Scientist: The target is an SH3b domain-containing protein from Sphingomonadales.

Target sequence: MANQAKIIWQGVALCTAFFGAVALDAQAQQKTPYWASIEESEARMRTGPSTEFPVKWVYKRQNMPVKVVAVHSVWRKVEDPDGDQGWMHVRLLSPKRTALVVGSGIAALRETPQQTARIAWRVEPGVVGKIDECDKGWCRFDNAGRYGFIETDRLWGDEAL

Starting minibinder sequence: MYILPEDLYKSSSLSPYARALYEEIERIRDSGESEARLEELYEELLSELRRYGYRYGKIRPER

The two are predicted to dock like this:
């Protein structure tokens, strides 16, 4: 009974360590800073790297981008769009690349990465979406299957680090 | 067509004024009033949210 469960966990750990040694252990040893996003619908940012430290901020925004600037065990020091820093448990974070729409006024998601391109969507500041294909001042932006190309000066989370 | 940060707008933290602005914006989207009126309400709602620091779901813990 215990040997089977231990063997199963060790076998899963070896498969996870093969992918996880490439991904998880490499991620744990990767240089900061790097981008992440909030995995959960609620994430607490604490003043230090344990549950004994007070909560500084609460983020009720799944997929909001954060910049990871330090690592301590299972804790990540993150930076938000206002430059506030604090510690989140790594389970609250995803490697998924996202960005927050910032700036004033309505932003455009265009069909191609050109200012003359037709607007597919008009997007309010405060929307979050997945990003990729960032090149020459444009990223592809996707909010729940509603997608297009947006200028990077309207994003927080796209910067190469 | 518009993409709104609807999870921000449905927060129980909204002031009565911010909630009224959000409700009017929803009504206008359904009725097809002019884009200028919608943008006016949107900017006022964002201004109200910024006054209370509630821009992207960041709030103070229970105090």
């Amino acid at each position: 009974m215990a040997n089977q469960a231990k063997i199963i966990w060790q076998g899963v750990a070896l498969c996870t360590a093969f992918f996880g040694a490439v991904a998880l252990d490499a991620q744990a040893q990767q240089k900061t800073p790097y981008w992440a996003s909030i995995e959960e619908s609620e994430a607490r940012m604490r003043t230090g790297p344990s549950t004994e430290f007070p909560v500084k901020w609460v983020y009720k925004r799944q997929n909001m981008p954060v910049k990871v600037v330090a690592v301590h065990s299972v804790w990540r020091k993150v930076e938000d769009p206002d430059g506030d820093q604090g510690w989140m448990h790594v389970r609250l974070l995803s490697p998924k690349r996202t960005a927050l729409v910032v700036g004033s006024g309505i932003a455009a998601l265009r069909e191609t990465p050109q200012q003359t391109a037709r607007i597919a969507w008009r997007v309010e500041p405060g929307v979050v979406g997945k990003i990729d294909e960032c090149d020459k001042g444009w990223c592809r932006f996707d909010n729940a299957g509603r997608y297009g190309f947006i200028e990077t000066d309207r994003l927080w989370g796209d910067e190469a680090l | 067509m518009y993409i709104l940060p609807e999870d921000l707008y449905k927060s129980s933290s909204l002031s009565p004024y911010a909630r009224a602005l959000y409700e009017e914006i929803e009504r206008i989207r359904d009725s097809g009033e002019s884009e200028a009126r919608l943008e006016e309400l949107y900017e006022e709602l964002l201004s109200e949210l910024r006054r209370y620091g509630y821009r992207y779901g960041k709030i103070r813990p229970e105090r």

Colleague: All the structures and binding effects we discuss are computed predictions, not measurements.

Scientist: What happens with glutamine in place of Ser11, in the binder's first helix?

Colleague: It is predicted to strengthen binding greatly. Ser11 has no consistent contact, while the longer glutamine just reaches the target's Lys60. Elsewhere, binder Tyr42 gains a hydrogen bond to the backbone of target Pro125, and binder Pro5 settles against target Arg61, although some other packing is lost. The benefit may owe more to these shifts than to glutamine's light touch. This variant becomes the reference, the design to beat.

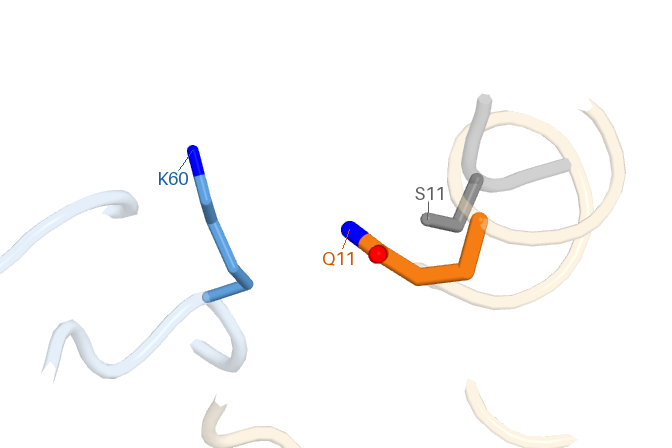
Glutamine in place of Ser11 near target Lys60, with the old side chain gray, the new one orange and target residues blue. Only one of the repeated predictions is pictured each time, with dashes for its possible hydrogen bonds; the description keeps to bonds found in a majority of the models.

Scientist: How about serine in place of Asp7, with leucine in place of Pro61?

Colleague: That variant is predicted to bind far worse. In the reference, Asp7 forms a salt bridge with target Arg61, and Pro61, in the binder's tail, rests on target Val55 and Lys56. Serine removes the charge and leucine loosens the backbone, so either could be responsible. The variant has no reliable bound arrangement to inspect.

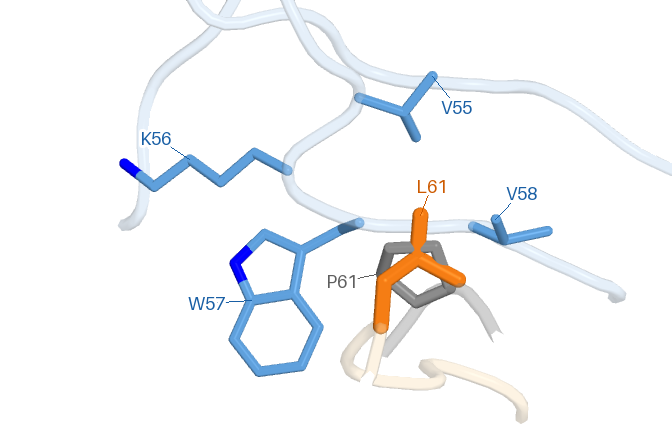
Leucine in place of Pro61, with target Val55, Lys56, Trp57 and Val58.

Scientist: And phenylalanine in place of Leu38, in the third helix?

Colleague: It is predicted to be strongly deleterious. Leu38 only grazes target Glu124, and phenylalanine makes no lasting contact. Nearby, binder Glu35 loses its salt bridge with target Arg122, and binder Glu39 leaves target Ile106. The bulky ring may disturb how this helix sits.

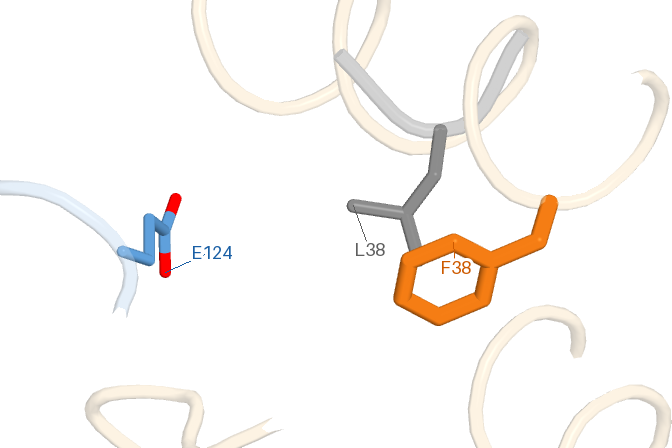
Phenylalanine in place of Leu38, with target Glu124.

Scientist: What does isoleucine in place of Leu4 do, in the binder's N-terminal loop?

Colleague: It is predicted to be advantageous. Both residues lie against target Glu124, but binder Tyr2 now hydrogen-bonds to that glutamate, and binder Glu6 gains a salt bridge with target Arg146. Isoleucine branches close to the backbone and favors extended conformations, which may position its neighbors better. We carry it forward in the reference.

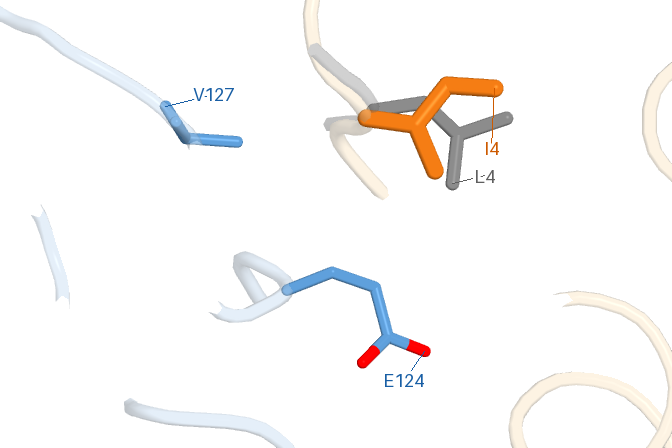
Isoleucine in place of Leu4, with target Glu124 and Val127.

Scientist: Suppose we put methionine in place of Glu6 and glutamine in place of Ile59.

Colleague: The pair underperforms badly in silico. Uncharged methionine gives up the salt bridge with target Arg146, and binder Tyr2 loses its hold on target Glu124. In the tail, glutamine keeps isoleucine's backbone hydrogen bond with target Val58 and its contact with target Lys60. The lost charge pair is the more visible suspect, but the two effects can't be separated.

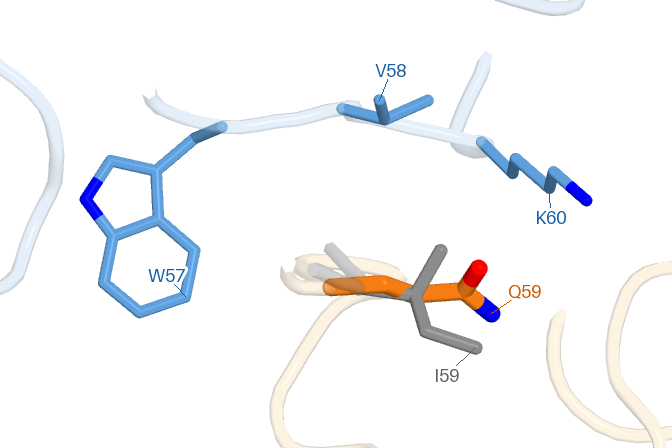
Glutamine in place of Ile59, with target Trp57, Val58 and Lys60.

Scientist: What about arginine in place of Ile3, plus alanine in place of Gly57?

Colleague: Together they are predicted to be very damaging, and the binder's placement becomes uncertain. Ile3 normally sits against target Trp121, Val123, Val127 and Arg146, a largely hydrophobic patch where an extra positive charge would probably be unwelcome. Gly57 makes a backbone hydrogen bond with target Lys60, perhaps in a conformation that alanine finds difficult. Either could explain the loss.

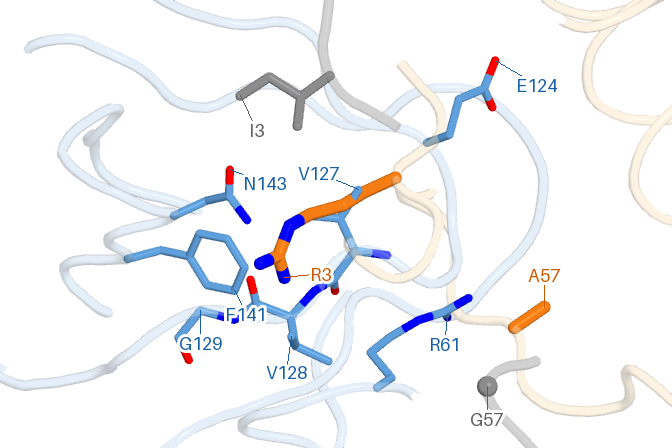
Arginine in place of Ile3 and alanine in place of Gly57, laid onto the reference pose, with target residues including Arg61, Glu124, Val127 and Asn143.

Scientist: How does valine in place of Ile59 fare?

Colleague: It is predicted to weaken binding sharply. Valine is just one carbon smaller, and it retains both the backbone bond to target Val58 and the packing on target Lys60. Binder Arg60 even gains a hydrogen bond to the backbone of target Lys56. The contacts don't explain this result.

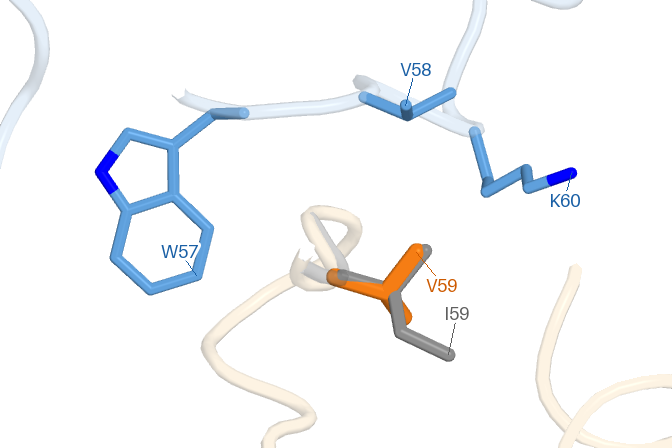
Valine in place of Ile59, with target Trp57, Val58 and Lys60.

Scientist: And leucine in place of Ile3, with asparagine in place of Tyr56?

Colleague: This variant outperforms the reference in silico. Leucine drops the contact with target Val127 but stays against Trp121, Val123 and Arg146, and keeps the backbone hydrogen bonds with target Arg122 and Glu124. In the tail, Tyr56 was resting on target Gly126, whereas the small, polar asparagine hydrogen-bonds to target Asp82. A potentially repulsive approach between binder Arg29 and target Arg146 also disappears. Neither substitution can take the credit alone, and both enter the reference.

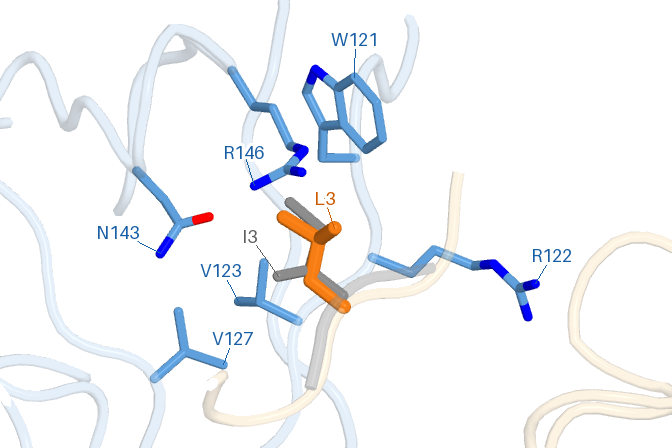
Leucine in place of Ile3, with target Trp121, Arg122, Val123, Val127, Asn143 and Arg146.

Scientist: What comes of methionine in place of Tyr42, in the third helix?

Colleague: Binding is predicted to be much worse. Tyrosine lies on target Glu124 and hydrogen-bonds to the backbone of target Pro125. Methionine preserves the packing but has no hydroxyl for that bond. Binder Tyr2 also loses Glu124, although binder Tyr9 picks up a hydrogen bond to it. I infer that Tyr42 helps set the binder's position on this target loop.

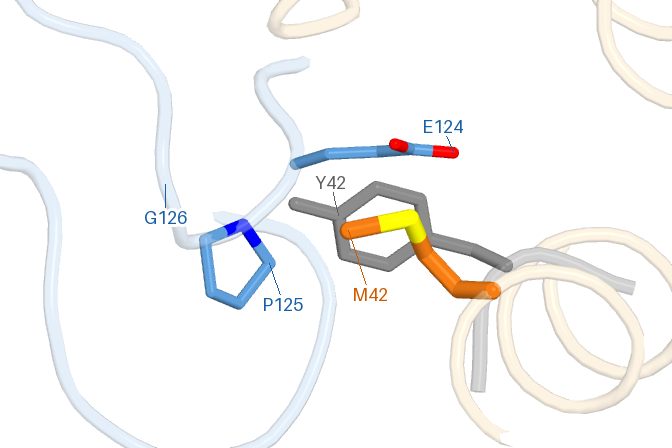
Methionine in place of Tyr42, with target Glu124, Pro125 and Gly126.

Scientist: And isoleucine in place of Tyr54, in the tail?

Colleague: That is predicted to be highly deleterious. Tyr54 hydrogen-bonds to target Arg61, while the shorter, nonpolar isoleucine finds no stable partner. Binder Asp7 also slips off target Lys60, and binder Tyr2 off target Glu124, suggesting that the effect spreads beyond the missing bond.

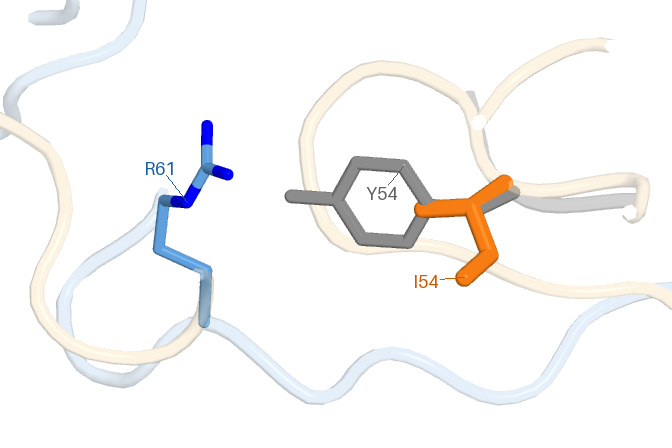
Isoleucine in place of Tyr54, with target Arg61.

Scientist: What about serine in place of Leu38, combined with glutamate in place of Lys58?

Colleague: The combination is predicted to weaken binding severely, leaving no trustworthy bound structure. Binder Lys58 lies along target Trp57 and Tyr59 and forms salt bridges with target Asp80, Asp82 and Asp84. Glutamate would bring a negative charge to that acidic cluster, so repulsion is a likely cause. Serine could contribute too, by removing hydrophobic bulk from the binder's helix.

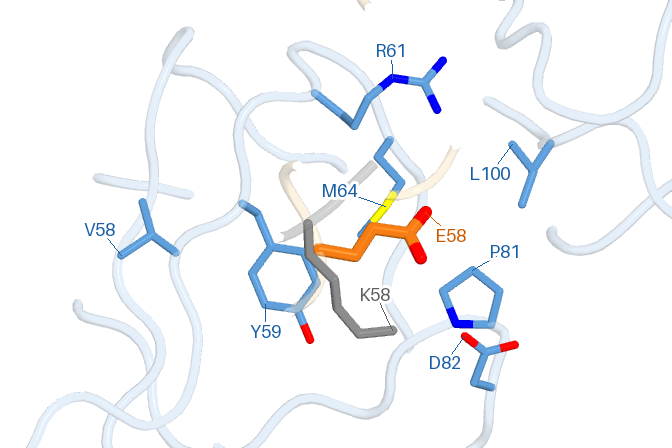
Glutamate in place of Lys58, with target residues including Tyr59, Arg61, Pro81 and Asp82.

Scientist: How about tryptophan in place of both Asp7 and Leu38?

Colleague: That variant falls far short of the reference in silico. Trp7 still touches target Arg61, but loses aspartate's salt bridge and its contact with target Lys60. Trp38 presses on target Glu124 more than leucine did, yet binder Tyr2 and Ile4 both lose that residue. The lost charge, crowding around Glu124, or both may be at fault.

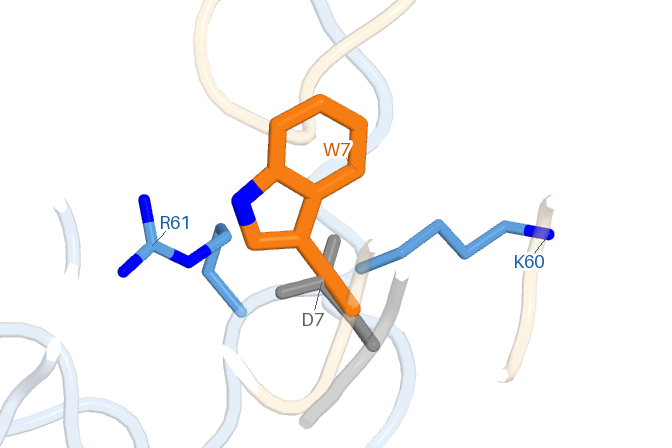
Tryptophan in place of Asp7, with target Lys60 and Arg61.

Scientist: What does valine in place of Ile59 do in the present reference, with Leu3 and Asn56?

Colleague: Here it is predicted to be neutral. Valine again keeps the contacts with target Val58 and Lys60, and binder Asn56 adds a hydrogen bond to target Arg61. Given the large penalty earlier, its effect seems to depend on the surrounding sequence, though the contacts don't establish why. The reference keeps Ile59.

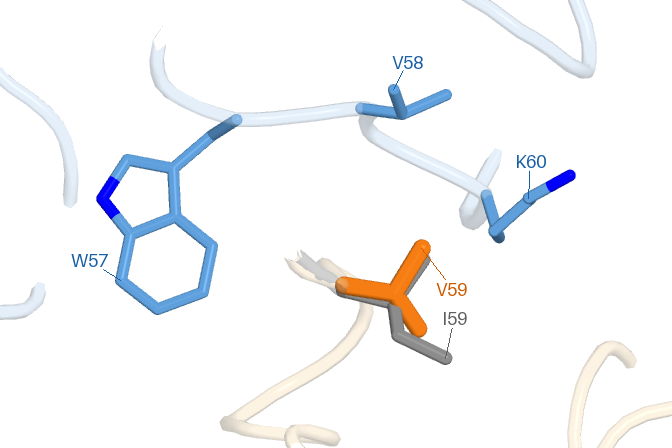
Valine in place of Ile59, with target Trp57, Val58 and Lys60.

Scientist: And tyrosine in place of Met1, with arginine in place of Leu3?

Colleague: They are predicted to be severely damaging, with no dependable placement on the target. In the reference, both positions make backbone hydrogen bonds with target Arg122, and Leu3 covers the patch around target Trp121 and Val123. Arginine at position 3 has now accompanied two such collapses, which fits a preference for a nonpolar side chain, but each time another substitution came with it.

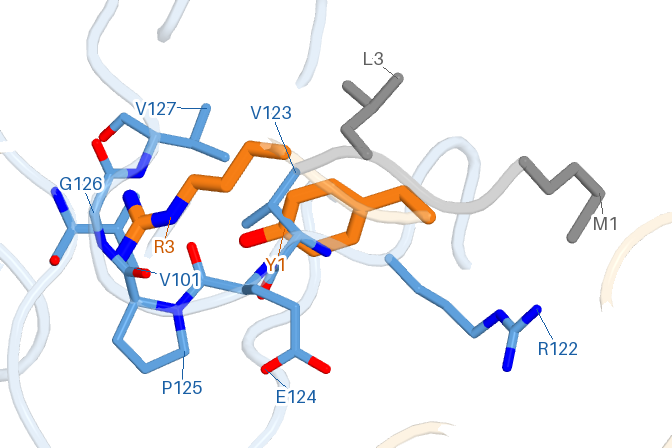
Arginine in place of Leu3 and tyrosine in place of Met1, laid onto the reference pose, with target residues including Arg122, Val123, Glu124 and Val127.

Scientist: What if we have arginine in place of Glu39 and methionine in place of Tyr42?

Colleague: The variant is predicted to bind far worse. Glu39 rests on target Ile106 and accepts a hydrogen bond from its backbone, a role arginine cannot fill. Arginine merely brushes target Gly105, Ile106 and Glu124. Methionine again lacks the bond to target Pro125, and since it was very costly alone, arginine's share is unclear.

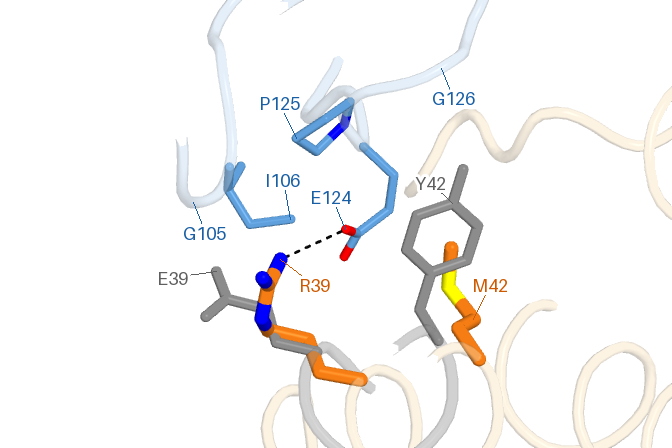
Arginine in place of Glu39 and methionine in place of Tyr42, with target Gly105, Ile106, Glu124, Pro125 and Gly126.

Scientist: How does arginine in place of Lys58 compare?

Colleague: It is predicted to be tolerated, with essentially no change. Arginine keeps the salt bridges with target Asp80, Asp82 and Asp84 and the packing on target Trp57 and Tyr59. Its added contact with the aspartates brings no evident gain, so a long, positive side chain seems to be what counts. Lys58 stays.

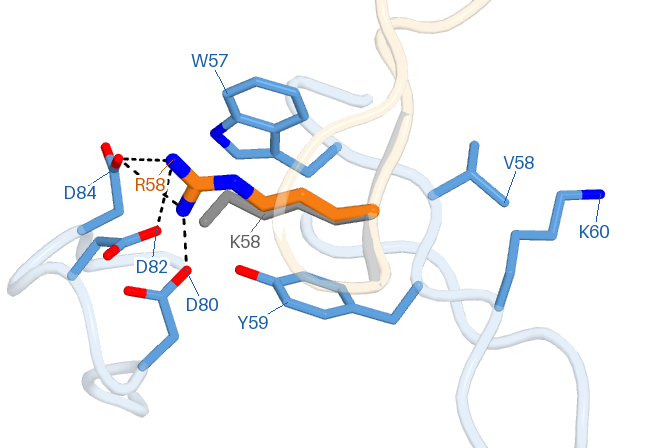
Arginine in place of Lys58, with target residues including Trp57, Tyr59, Asp80, Asp82 and Asp84.

Scientist: And isoleucine in place of Tyr42?

Colleague: It underperforms by a wide margin in silico. Like methionine, it touches target Glu124 but cannot hydrogen-bond to target Pro125. Binder Tyr2 and Ile4 lose Glu124, and binder Glu39 moves close to that like charge. Hydrophobic packing alone appears insufficient here, though neither replacement separates the value of tyrosine's hydroxyl from that of its ring.

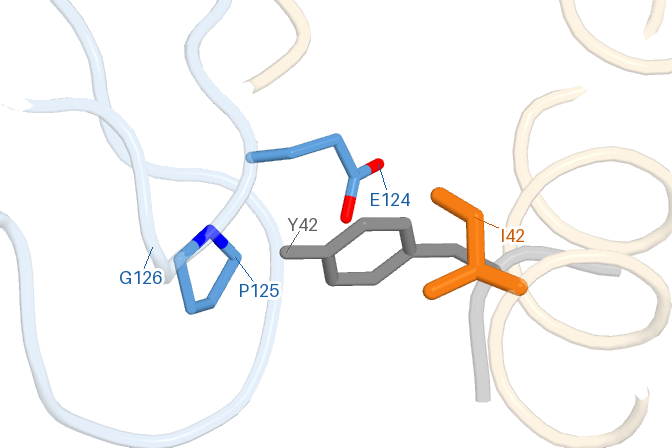
Isoleucine in place of Tyr42, with target Glu124, Pro125 and Gly126.

Scientist: Which design comes out best overall?

Colleague: The reference with leucine in place of Ile3, isoleucine in place of Leu4, glutamine in place of Ser11 and asparagine in place of Tyr56. It is predicted to bind far better than the starting design, with a confidently modelled interface.

Final sequence: MYLIPEDLYKQSSLSPYARALYEEIERIRDSGESEARLEELYEELLSELRRYGYRNGKIRPER

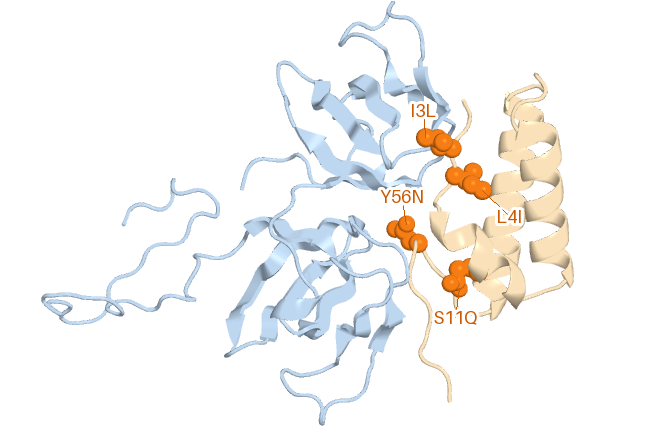
The final complex, with the target pale blue, the binder pale orange and the side chains that differ from the start as orange spheres.

Scientist: So what does this target want from a binder?

Colleague: The predictions favor a grip on two regions. Around target Trp121 to Val127, the binder's N-terminus pairs backbone to backbone, with an aliphatic side chain at position 3 and isoleucine preferred to leucine at 4. Binder Tyr2 and Tyr42 supply hydrogen bonds to target Glu124 and Pro125, while binder Glu6 and Glu35 meet target Arg146 and Arg122.

Along target Val55 to Arg61, the binder's tail pairs its backbone through Gly57 and Ile59. The predictions favor lysine or arginine at 58 for the target's aspartate cluster, with Asn56 fitting alongside. They also favor binder Tyr54 and Asp7 facing target Arg61, and Gln11 beside target Lys60.

They argue against nonpolar aliphatic replacements for Tyr42 or Tyr54, and against a large ring at 38. More tentatively, since these came in pairs, avoid arginine at 3, a negative charge at 58 and removing the acids at 6 and 7. Even a conservative substitution, such as valine at 59, needs judging afresh in each sequence.